The starting design is a nanobody set against one face of a rhodanese-related sulfurtransferase.

Target sequence: MKSVKEMVDEANAIVDHLPGAEALALHGREDVTFVDLRDIRELKREGRVPGAFHCPRGMLEFWLDPASPYANDVFQKGGTYVFFCAAGWRSALAARTAQEMGLEGVTHIEDGFAGWRDAGGAVETD

Starting nanobody: EVQLVESGGGVVQPGGSLRLSCVASRILVIKNNMAWYRQTPGNQRDWLATILIRGRKLYADSVKGRFTVSRDNAKNTVYLQMNSLRPEDTALYYCRDHDNDYWGQGTLVTVSS

Predicted complex (target, then binder):
């Protein structure tokens, strides 16, 4: 059985990725969309990146596909999409999938929400 | 062991231009996220520009429009073209291989008014 670590390593060899510190410098730019792939319970427990669009990993492909009944116009904005999850593993796999589906401008935070917080990124709680 | 060697620093007047070079060994610049940072005394290193694996270029707001990152894969070299230089651009400039967390030793740029 192929390990998830192996799949993440392979994904990161072919997708763009950034450390949290560099992603922080992109936060708030008009042409950059942060996409939070975490489960809603992680957002409620740990907080959010302000202004990030929440797209749970399990729905991503269906929200990306314009022919899907779940298609979301956020993925038609263009520019740069910064995917993230908690630690960067789900977002590596998601970025690879999004590239295969034809989404341009995809990158992800390689150390996830943890790296965002370590870099001093803003966190919004409810 | 990865080695990154920066060059091209020097003294330049405000409004001038410099091109910094970063020659890499033991890695391929086309297969790694390569970045430029700078540091003034008593401060943390500030991110300036990154050239991503797929060739997309990202810039900090402070240098966007004035600086251009690029690479020459045949020479295994990353460049930072710096135009319209200002006294506040005076710093030690570092090349970074982000994927392997290696830094060069830095090249000094002085913009004197």
């Amino acid at each position: 059985m192929k390990s998830v670590k192996e799949m993440v390593d392979e994904a990161n060899a072919i997708v763009d990725h950034l450390p949290g510190a560099e992603a922080l410098a992109l936060h708030g730019r008009e042409d950059v969309t942060f996409v939070d792939l975490r489960d809603i319970r992680e957002l409620k427990r740990e907080g959010r990146v302000p202004g990030a669009f929440h797209c749970p990993r399990g729905m991503l492909e269906f929200w990306l596909d314009p022919a899907s009944p779940y298609a979301n116009d956020v993925f038609q904005k263009g520019g740069t999409y910064v995917f993230f999850c908690a630690a960067g593993w789900r977002s590596a796999l998601a970025a690879r999938t999004a590239q295969e589906m034809g989404l341009e401008g995809v990158t992800h935070i390689e150390d996830g929400f943890a790296g965002w917080r370590d870099a001093g990124g803003a966190v919004e709680t409810d | 062991e990865v080695q990154l060697v920066e060059s091209g620093g020097g003294v330049v007047q405000p409004g001038g231009s410099l091109r910094l070079s970063c020659v890499a060994s033991r890695i391929l610049v086309i297969k790694n996220n390569m970045a430029w940072y700078r540091q003034t005394p008593g401060n943390q290193r500030d991110w300036l520009a990154t050239i991503l694996i797929r060739g997309r270029k990202l810039y900090a707001d402070s240098v966007k429009g004035r600086f251009t990152v690029s690479r020459d894969n045949a020479k295994n070299t990353v460049y930072l073209q710096m135009n319209s230089l200002r006294p506040e651009d005076t710093a030690l400039y570092y090349c970074r291989d982000h994927d392997n967390d290696y830094w060069g030793q830095g090249t000094l740029v002085t913009v004197s008014s």

Residues are numbered sequentially along each chain, without an antibody numbering scheme. All structures and binding changes here are computed, and none has been measured.

The nanobody lies across a target loop and the helix that follows. Its Asn33 in CDR1, with Leu52, Ile53 and Arg54 in CDR2, meets the loop from Asp16 to Leu18. Its Tyr37 and Thr50 hydrogen-bond to the helix's Glu22, while framework Trp47 rests against target Glu22 and Ala25. Binder Asp61 forms a salt bridge with target Arg29, and CDR3 places His98 and Asp99 near target Glu110.

## Variant 1: position 30

With isoleucine 30 mutated to serine, predicted engagement of the target stays about the same. Neither side chain makes a steady contact from this CDR1 position, which probably explains the indifference. The starting sequence remains the working design.

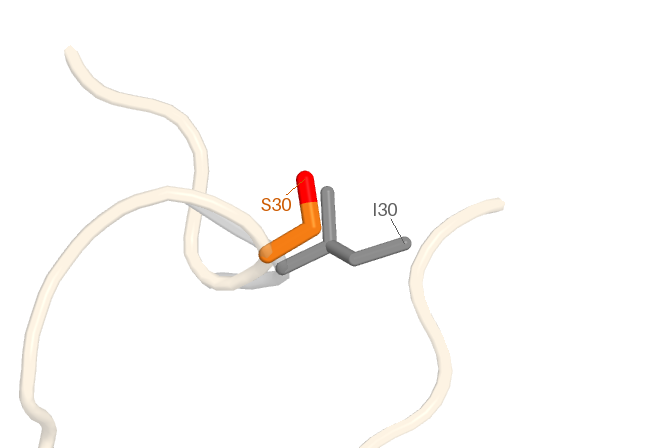
Isoleucine 30 to serine, with old side chains gray, new ones orange and target residues blue in the close-ups, though no target residue is near enough to appear here. Dashes in these pictures mark polar contacts in a single prediction; the text counts only contacts that most of the models share.

## Variant 2: positions 54, 56 and 99

Mutating arginine 54 to serine, arginine 56 to lysine and aspartate 99 to tyrosine yields a binder predicted to grip more firmly. Ser54 keeps the backbone hydrogen bond to target Asp16 and adds a side-chain bond. Lys56 bonds to target Thr80, where arginine lay against Gly105.

In CDR3, Asp99 had put one negative charge beside another, target Glu110. Tyr99 instead hydrogen-bonds to target Asn12, lies against His17 and bonds to Glu110 through its backbone. Relief of that repulsion plausibly helps, but credit cannot be divided. All three mutations enter the working design.

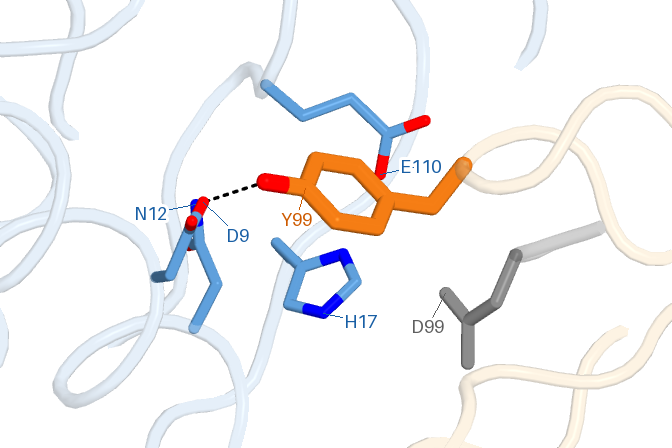
Aspartate 99 to tyrosine, with target Asp9, Asn12, His17 and Glu110.

## Variant 3: position 33

The computed effect of asparagine 33 to leucine is strongly unfavorable, leaving no reliable binding pose. Asn33 hydrogen-bonds to both the backbone and side chain of target His17. Leucine is similar in size but its side chain cannot form these bonds, suggesting that polarity matters here. The working design keeps asparagine.

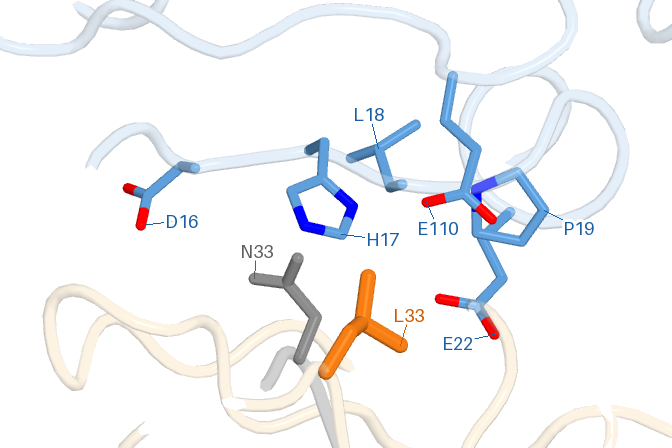
Asparagine 33 to leucine, with target Asp16, His17, Leu18 and Pro19.

## Variant 4: position 99

The predicted effect of tyrosine 99 to tryptophan is much weaker binding, and the nanobody can no longer be placed with confidence. Tryptophan lacks the hydroxyl available for bonding to target Asn12, and its double ring may fit poorly beside His17 and Glu110. Tyrosine stays.

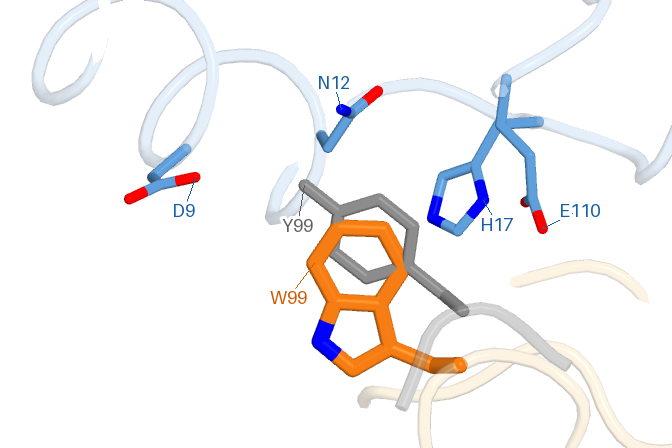
Tyrosine 99 to tryptophan, with target Asn12, His17 and Glu110.

## Variant 5: positions 33, 59 and 99

With asparagine 33 to arginine, tyrosine 59 to phenylalanine and tyrosine 99 to asparagine, modelled binding drops sharply and the pose becomes uncertain. Arginine may be too long to reproduce Asn33's bonds to target His17. Position 59 reaches target Arg29 through its backbone, which phenylalanine retains, while position 99 gives up its ring. No single mutation can be blamed, and the set is discarded.

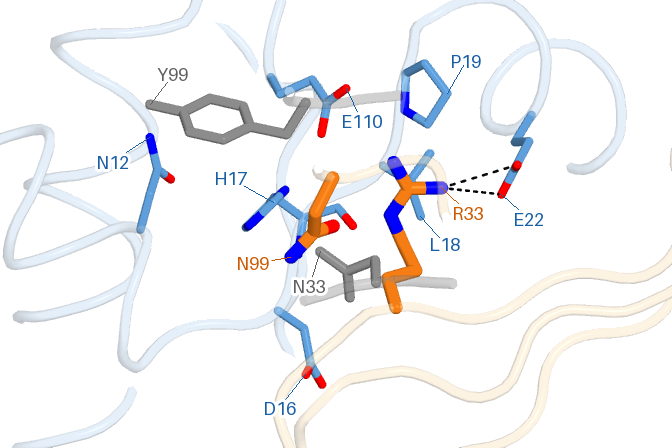
Asparagine 33 to arginine and tyrosine 99 to asparagine, with target Asn12, His17 and Glu110.

## Variant 6: positions 33, 50 and 54

Combining asparagine 33 to arginine, threonine 50 to asparagine and serine 54 to threonine makes predicted engagement wane greatly. No dependable pose emerges. The original residues bond to target His17, Glu22 and Asp16, respectively. Every replacement is polar too, so hydrogen bonding here probably also requires the proper reach and angle. None is kept.

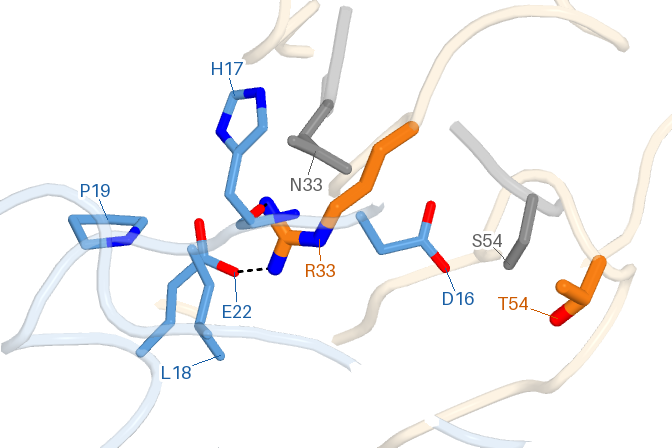
Asparagine 33 to arginine and serine 54 to threonine, with target Asp16, His17 and Glu22.

## Variant 7: positions 33, 52 and 99

Asparagine 33 to proline, leucine 52 to isoleucine and tyrosine 99 to leucine give a binder expected to hold far less firmly, without a settled pose. Proline and leucine remove side-chain hydrogen bonding toward target His17 and Asn12. Isoleucine moves a branch closer to the backbone where Leu52 meets target Asp16. Any of these could contribute, and the working design stands.

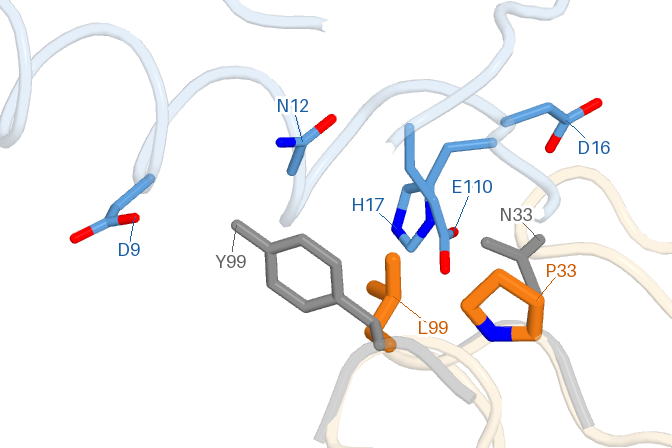
Tyrosine 99 to leucine and asparagine 33 to proline, laid onto the earlier pose, with target Asn12, Asp16 and His17.

## Variant 8: position 54

Serine 54 to phenylalanine has a strongly unfavorable predicted effect, with no credible placement on the target. The hydroxyl that bonds to target Asp16 is gone. Since the starting arginine was accommodated here, size alone is an unlikely explanation; a rigid, nonpolar ring may be a poor neighbor for the carboxylate. Serine stays.

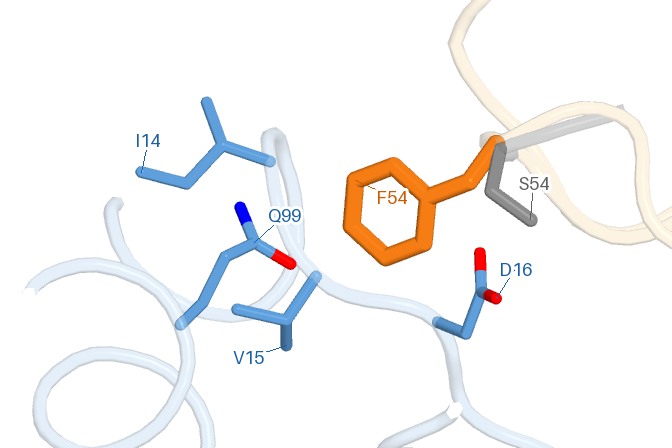
Serine 54 to phenylalanine, laid onto the earlier pose, with target Ile14, Val15, Asp16 and Gln99.

## Variant 9: positions 58, 98 and 99

After leucine 58 to phenylalanine, histidine 98 to lysine and tyrosine 99 to leucine, binding is expected to be much weaker. Leu58 had rested on target Leu26, His98 had touched Pro19 and bonded to Glu110, and Tyr99 had bonded to Asn12. Lysine might seem a good partner for Glu110, but the pose is too uncertain to show any such pairing. The set is dropped.

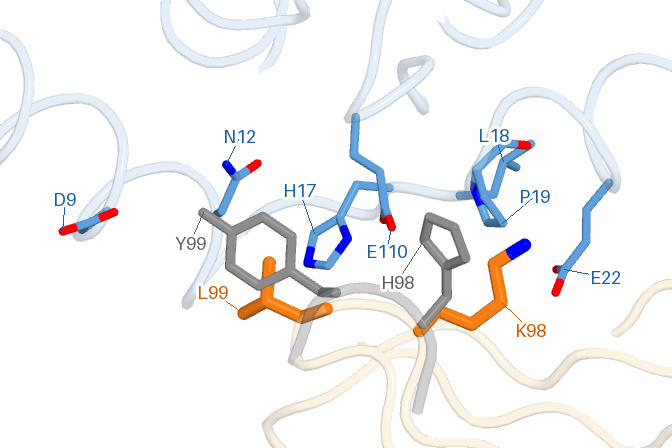
Tyrosine 99 to leucine and histidine 98 to lysine, laid onto the earlier pose, with target Asn12, His17, Pro19 and Glu110.

## Variant 10: positions 54, 98 and 99

With serine 54 to lysine, histidine 98 to leucine and tyrosine 99 to arginine, computed binding falls steeply and no convincing complex forms. Positive charges arrive near target Asp16 and Glu110, but at the cost of side chains already bonded to Asp16, Glu110 and Asn12. Opposite charge apparently cannot make up for the disruption. The working design is unchanged.

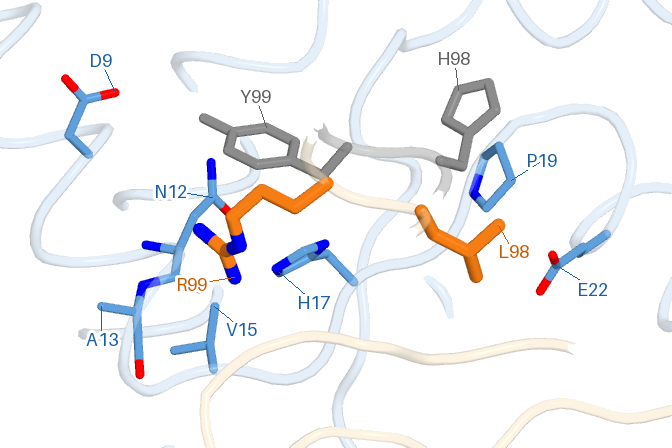
Tyrosine 99 to arginine and histidine 98 to leucine, laid onto the earlier pose, with target Asn12, His17, Pro19 and Glu22.

## Variant 11: position 99

Tyrosine 99 to asparagine, on its own, greatly intensifies predicted engagement. Asn99 gives up tyrosine's contacts with target Glu110 and hydrogen-bonds to the backbone of Asn12 and to His17. Its neighbors adjust: binder His98 switches its bond from target Glu110 to Glu22, binder Asn33 trades the backbone of His17 for that of Val15, and binder Ile53 now touches target Ile14.

A short, neutral amide seems to let the nanobody settle more closely along the loop. Asn99 joins the working design. It was also present in variant 5, which shows how companion mutations can hide a useful change.

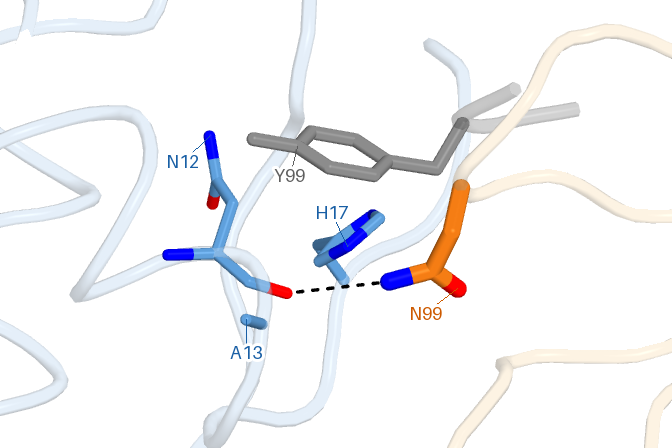
Tyrosine 99 to asparagine, with the old binder laid onto the new pose beside target Asn12, Ala13 and His17.

## Variant 12: positions 33, 53 and 56

Asparagine 33 to threonine, isoleucine 53 to serine and lysine 56 to arginine yield a firmer predicted grip, in a shifted pose. Thr33 bonds to target Asp16 and the backbone of His17. Ser53 loses isoleucine's contact with target Ile14 but bonds to Asp16 through both side chain and backbone, while binder Ser54 lets go of it.

Arg56 keeps the bond to target Thr80, lies against Leu26, and adds a salt bridge and a backbone bond with Asp31, despite the like charge of nearby Arg29. Binder Leu52 also gains contact with target Leu18 and Thr107. Arginine occupied position 56 at the start without that salt bridge, so its value probably depends on the pose. All three mutations are carried forward, and they share the credit.

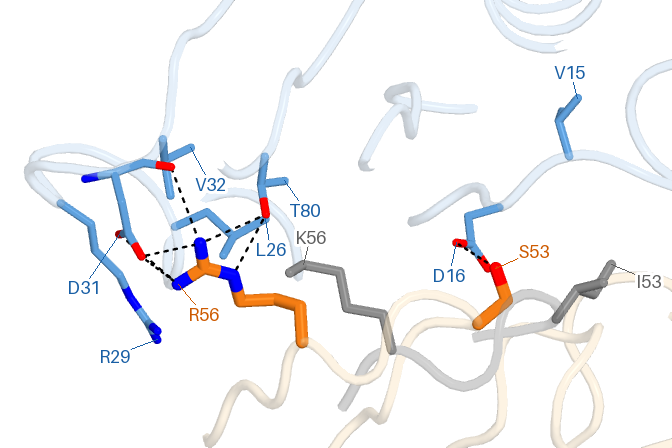
Lysine 56 to arginine and isoleucine 53 to serine, with target Asp16, Leu26, Arg29, Asp31 and Thr80.

## Variant 13: positions 52, 59 and 98

The modelled effect of leucine 52 to histidine, tyrosine 59 to tryptophan and histidine 98 to serine is strongly unfavorable, with no trustworthy pose. A polar ring replaces the leucine nestled among target Asp16, Leu18 and Thr107. Serine may be too short to bridge target Glu22 and the His17 backbone as His98 does. Tyr59 only grazes target Ala25, so its contacts explain little. None is adopted.

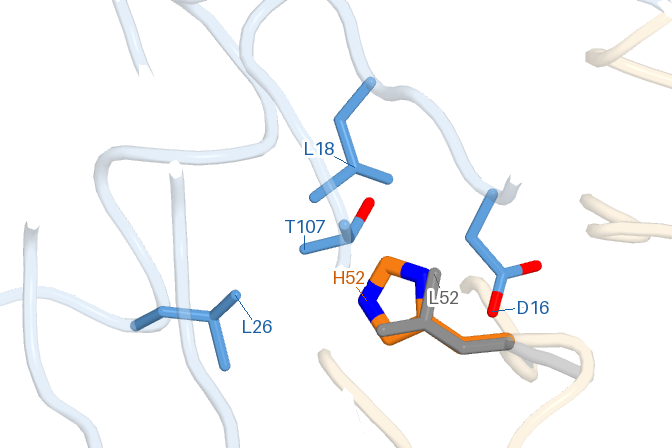
Leucine 52 to histidine, laid onto the earlier pose, with target Asp16, Leu18, Leu26 and Thr107.

## Variant 14: positions 33, 53 and 57

Threonine 33 to lysine, serine 53 to tyrosine and lysine 57 to asparagine are predicted to weaken binding greatly, leaving the pose unresolved. Two short hydroxyl side chains bonded to target Asp16 become much larger ones. That seems a likelier cause than the loss of Lys57, which only brushes target Arg29. The working design stands.

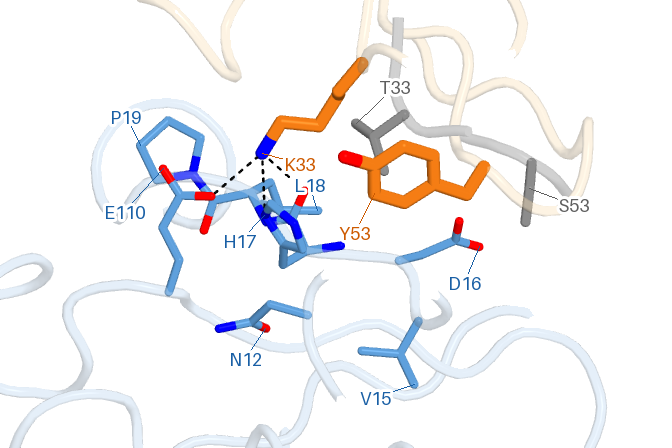
Threonine 33 to lysine and serine 53 to tyrosine, with target Val15, Asp16 and His17.

## Variant 15: positions 33, 50 and 99

With threonine 33 to asparagine, threonine 50 to valine and asparagine 99 to threonine, modelled binding plunges and no clear pose remains. Asn33 served in earlier designs, which points toward the other two changes without settling the matter. Valine has threonine's shape but no hydroxyl for target Glu22, and Thr99 may not reach the backbone of target Asn12 and Val15 as asparagine now does. The set is discarded.

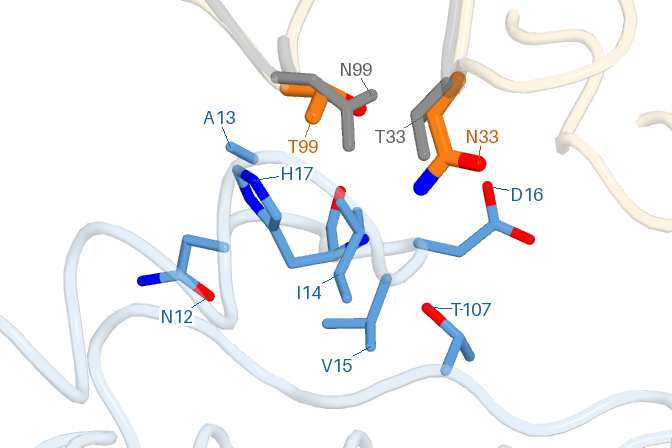
Asparagine 99 to threonine and threonine 33 to asparagine, laid onto the earlier pose, with target Asn12, Val15, Asp16 and His17.

## Variant 16: positions 30, 53 and 99

Predicted engagement wanes with isoleucine 30 to serine, serine 53 to lysine and asparagine 99 to aspartate. The pose shifts, and position 30 still makes no steady contact. Lys53 reaches target Asn12 and His17 but loses serine's side-chain bond to Asp16. Asp99 bonds to target His17 instead of the Asn12 and Val15 backbone, plausibly because a carboxylate cannot donate hydrogen bonds to carbonyls. Binder Thr33 loses both its bonds, although Ser54 regains target Asp16. None of the mutations is kept.

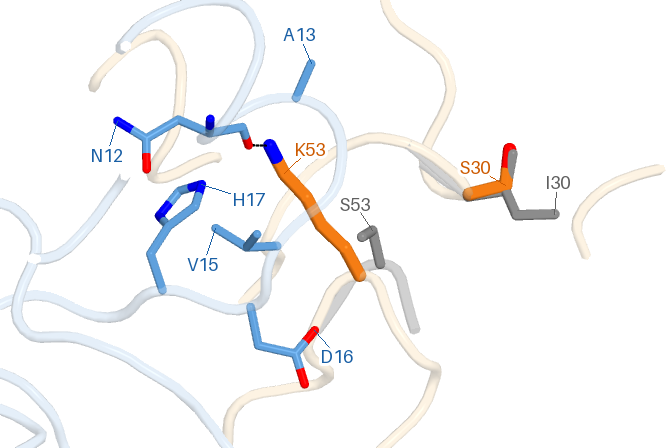
Serine 53 to lysine and isoleucine 30 to serine, with the old binder laid onto the new pose beside target Asn12, Asp16 and His17.

## Variant 17: position 50

Threonine 50 to arginine yields a far looser predicted grip and no reliable pose. Arginine could in principle pair with target Glu22, but binder Tyr37, Trp47 and His98 already surround that residue. There is probably too little room, so threonine and its hydrogen bond stay.

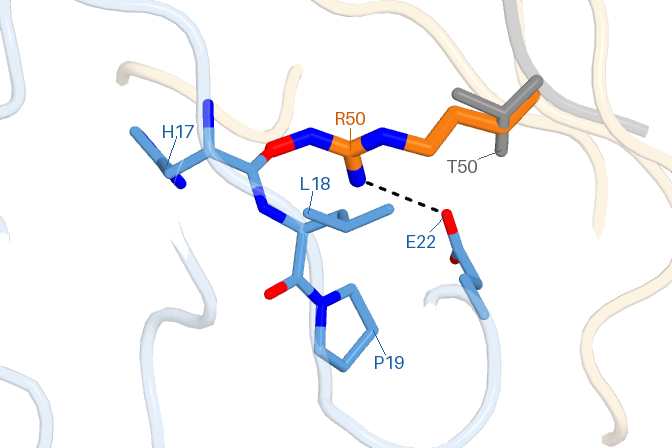
Threonine 50 to arginine, with target His17, Leu18, Pro19 and Glu22.

## Variant 18: position 50

The computed effect of threonine 50 to phenylalanine is strongly unfavorable, and the nanobody's placement is uncertain. The ring adds bulk and cannot hydrogen-bond to target Glu22. Together with the arginine result, this suggests a tight site suited to a small polar residue. Threonine is retained.

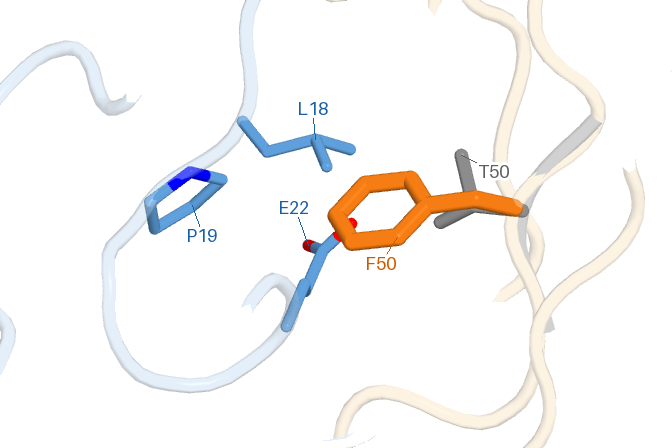
Threonine 50 to phenylalanine, laid onto the earlier pose, with target Leu18, Pro19 and Glu22.

## Variant 19: position 53

The expected effect of serine 53 to arginine is much weaker binding. Arg53 keeps the backbone bond to target Asp16 and reaches Gln99 and the backbone of Ile14, but forms no salt bridge with Asp16. Serine's side-chain bond disappears, as does binder Leu52's contact with target Thr107. These losses may contribute, though they do not fully explain so large a drop. Serine stays.

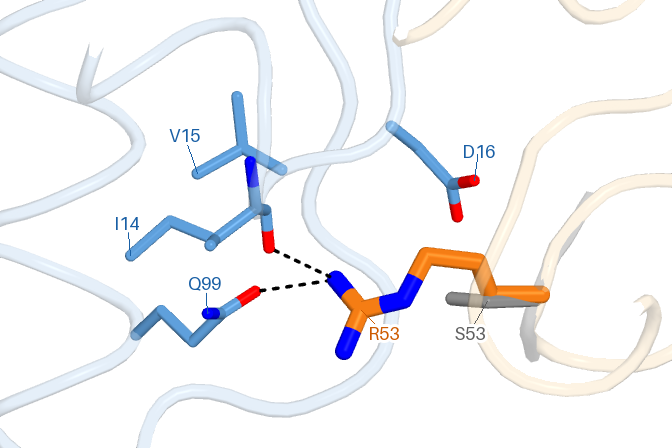
Serine 53 to arginine, with target Ile14, Val15, Asp16 and Gln99.

## The resulting design and its interface

The best design overall is variant 12, predicted to bind far better than the start and with a confidently modelled interface. It differs by Thr33, Ser53, Ser54 and Asn99, position 56 having returned to arginine.

Final nanobody: EVQLVESGGGVVQPGGSLRLSCVASRILVIKNTMAWYRQTPGNQRDWLATILSSGRKLYADSVKGRFTVSRDNAKNTVYLQMNSLRPEDTALYYCRDHNNDYWGQGTLVTVSS

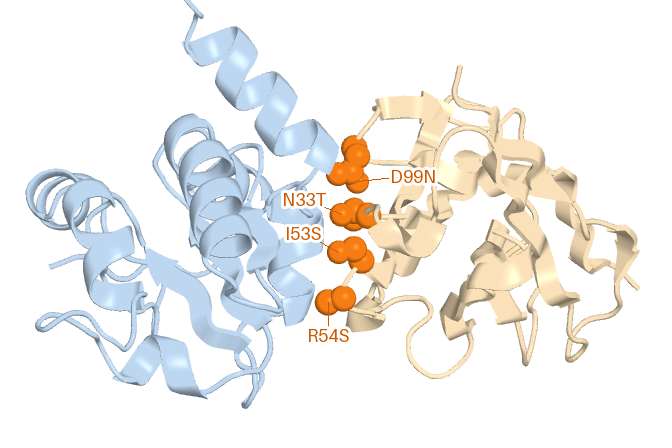
The whole final complex, with the target pale blue, the binder pale orange and side chains that differ from the start as orange spheres.

The predictions favor short, neutral, polar side chains along the target's loop and the helix end before it. Binder Thr33 and Ser53 serve target Asp16, and Thr33 also holds the His17 backbone. Asn99, the clearest single gain, bonds to the backbone of target Asn12 and Val15.

Target Glu22 is the other anchor, held by binder Tyr37, Trp47, Thr50 and His98. Binder Leu52 and Leu58 supply nonpolar packing against target Leu18, Ala25 and Leu26, while the long Arg56 reaches target Asp31 and Thr80. Binder position 30 appears to matter little.

The predictions disfavor leucine at binder position 33, bulk at 50, arginine at 53, phenylalanine at 54 and tryptophan at 99. Aspartate at 99 also looks unhelpful, though it was never tested alone. Near this target's Asp16 and Glu22, a well-placed hydroxyl is predicted to do more than a long, positively charged side chain.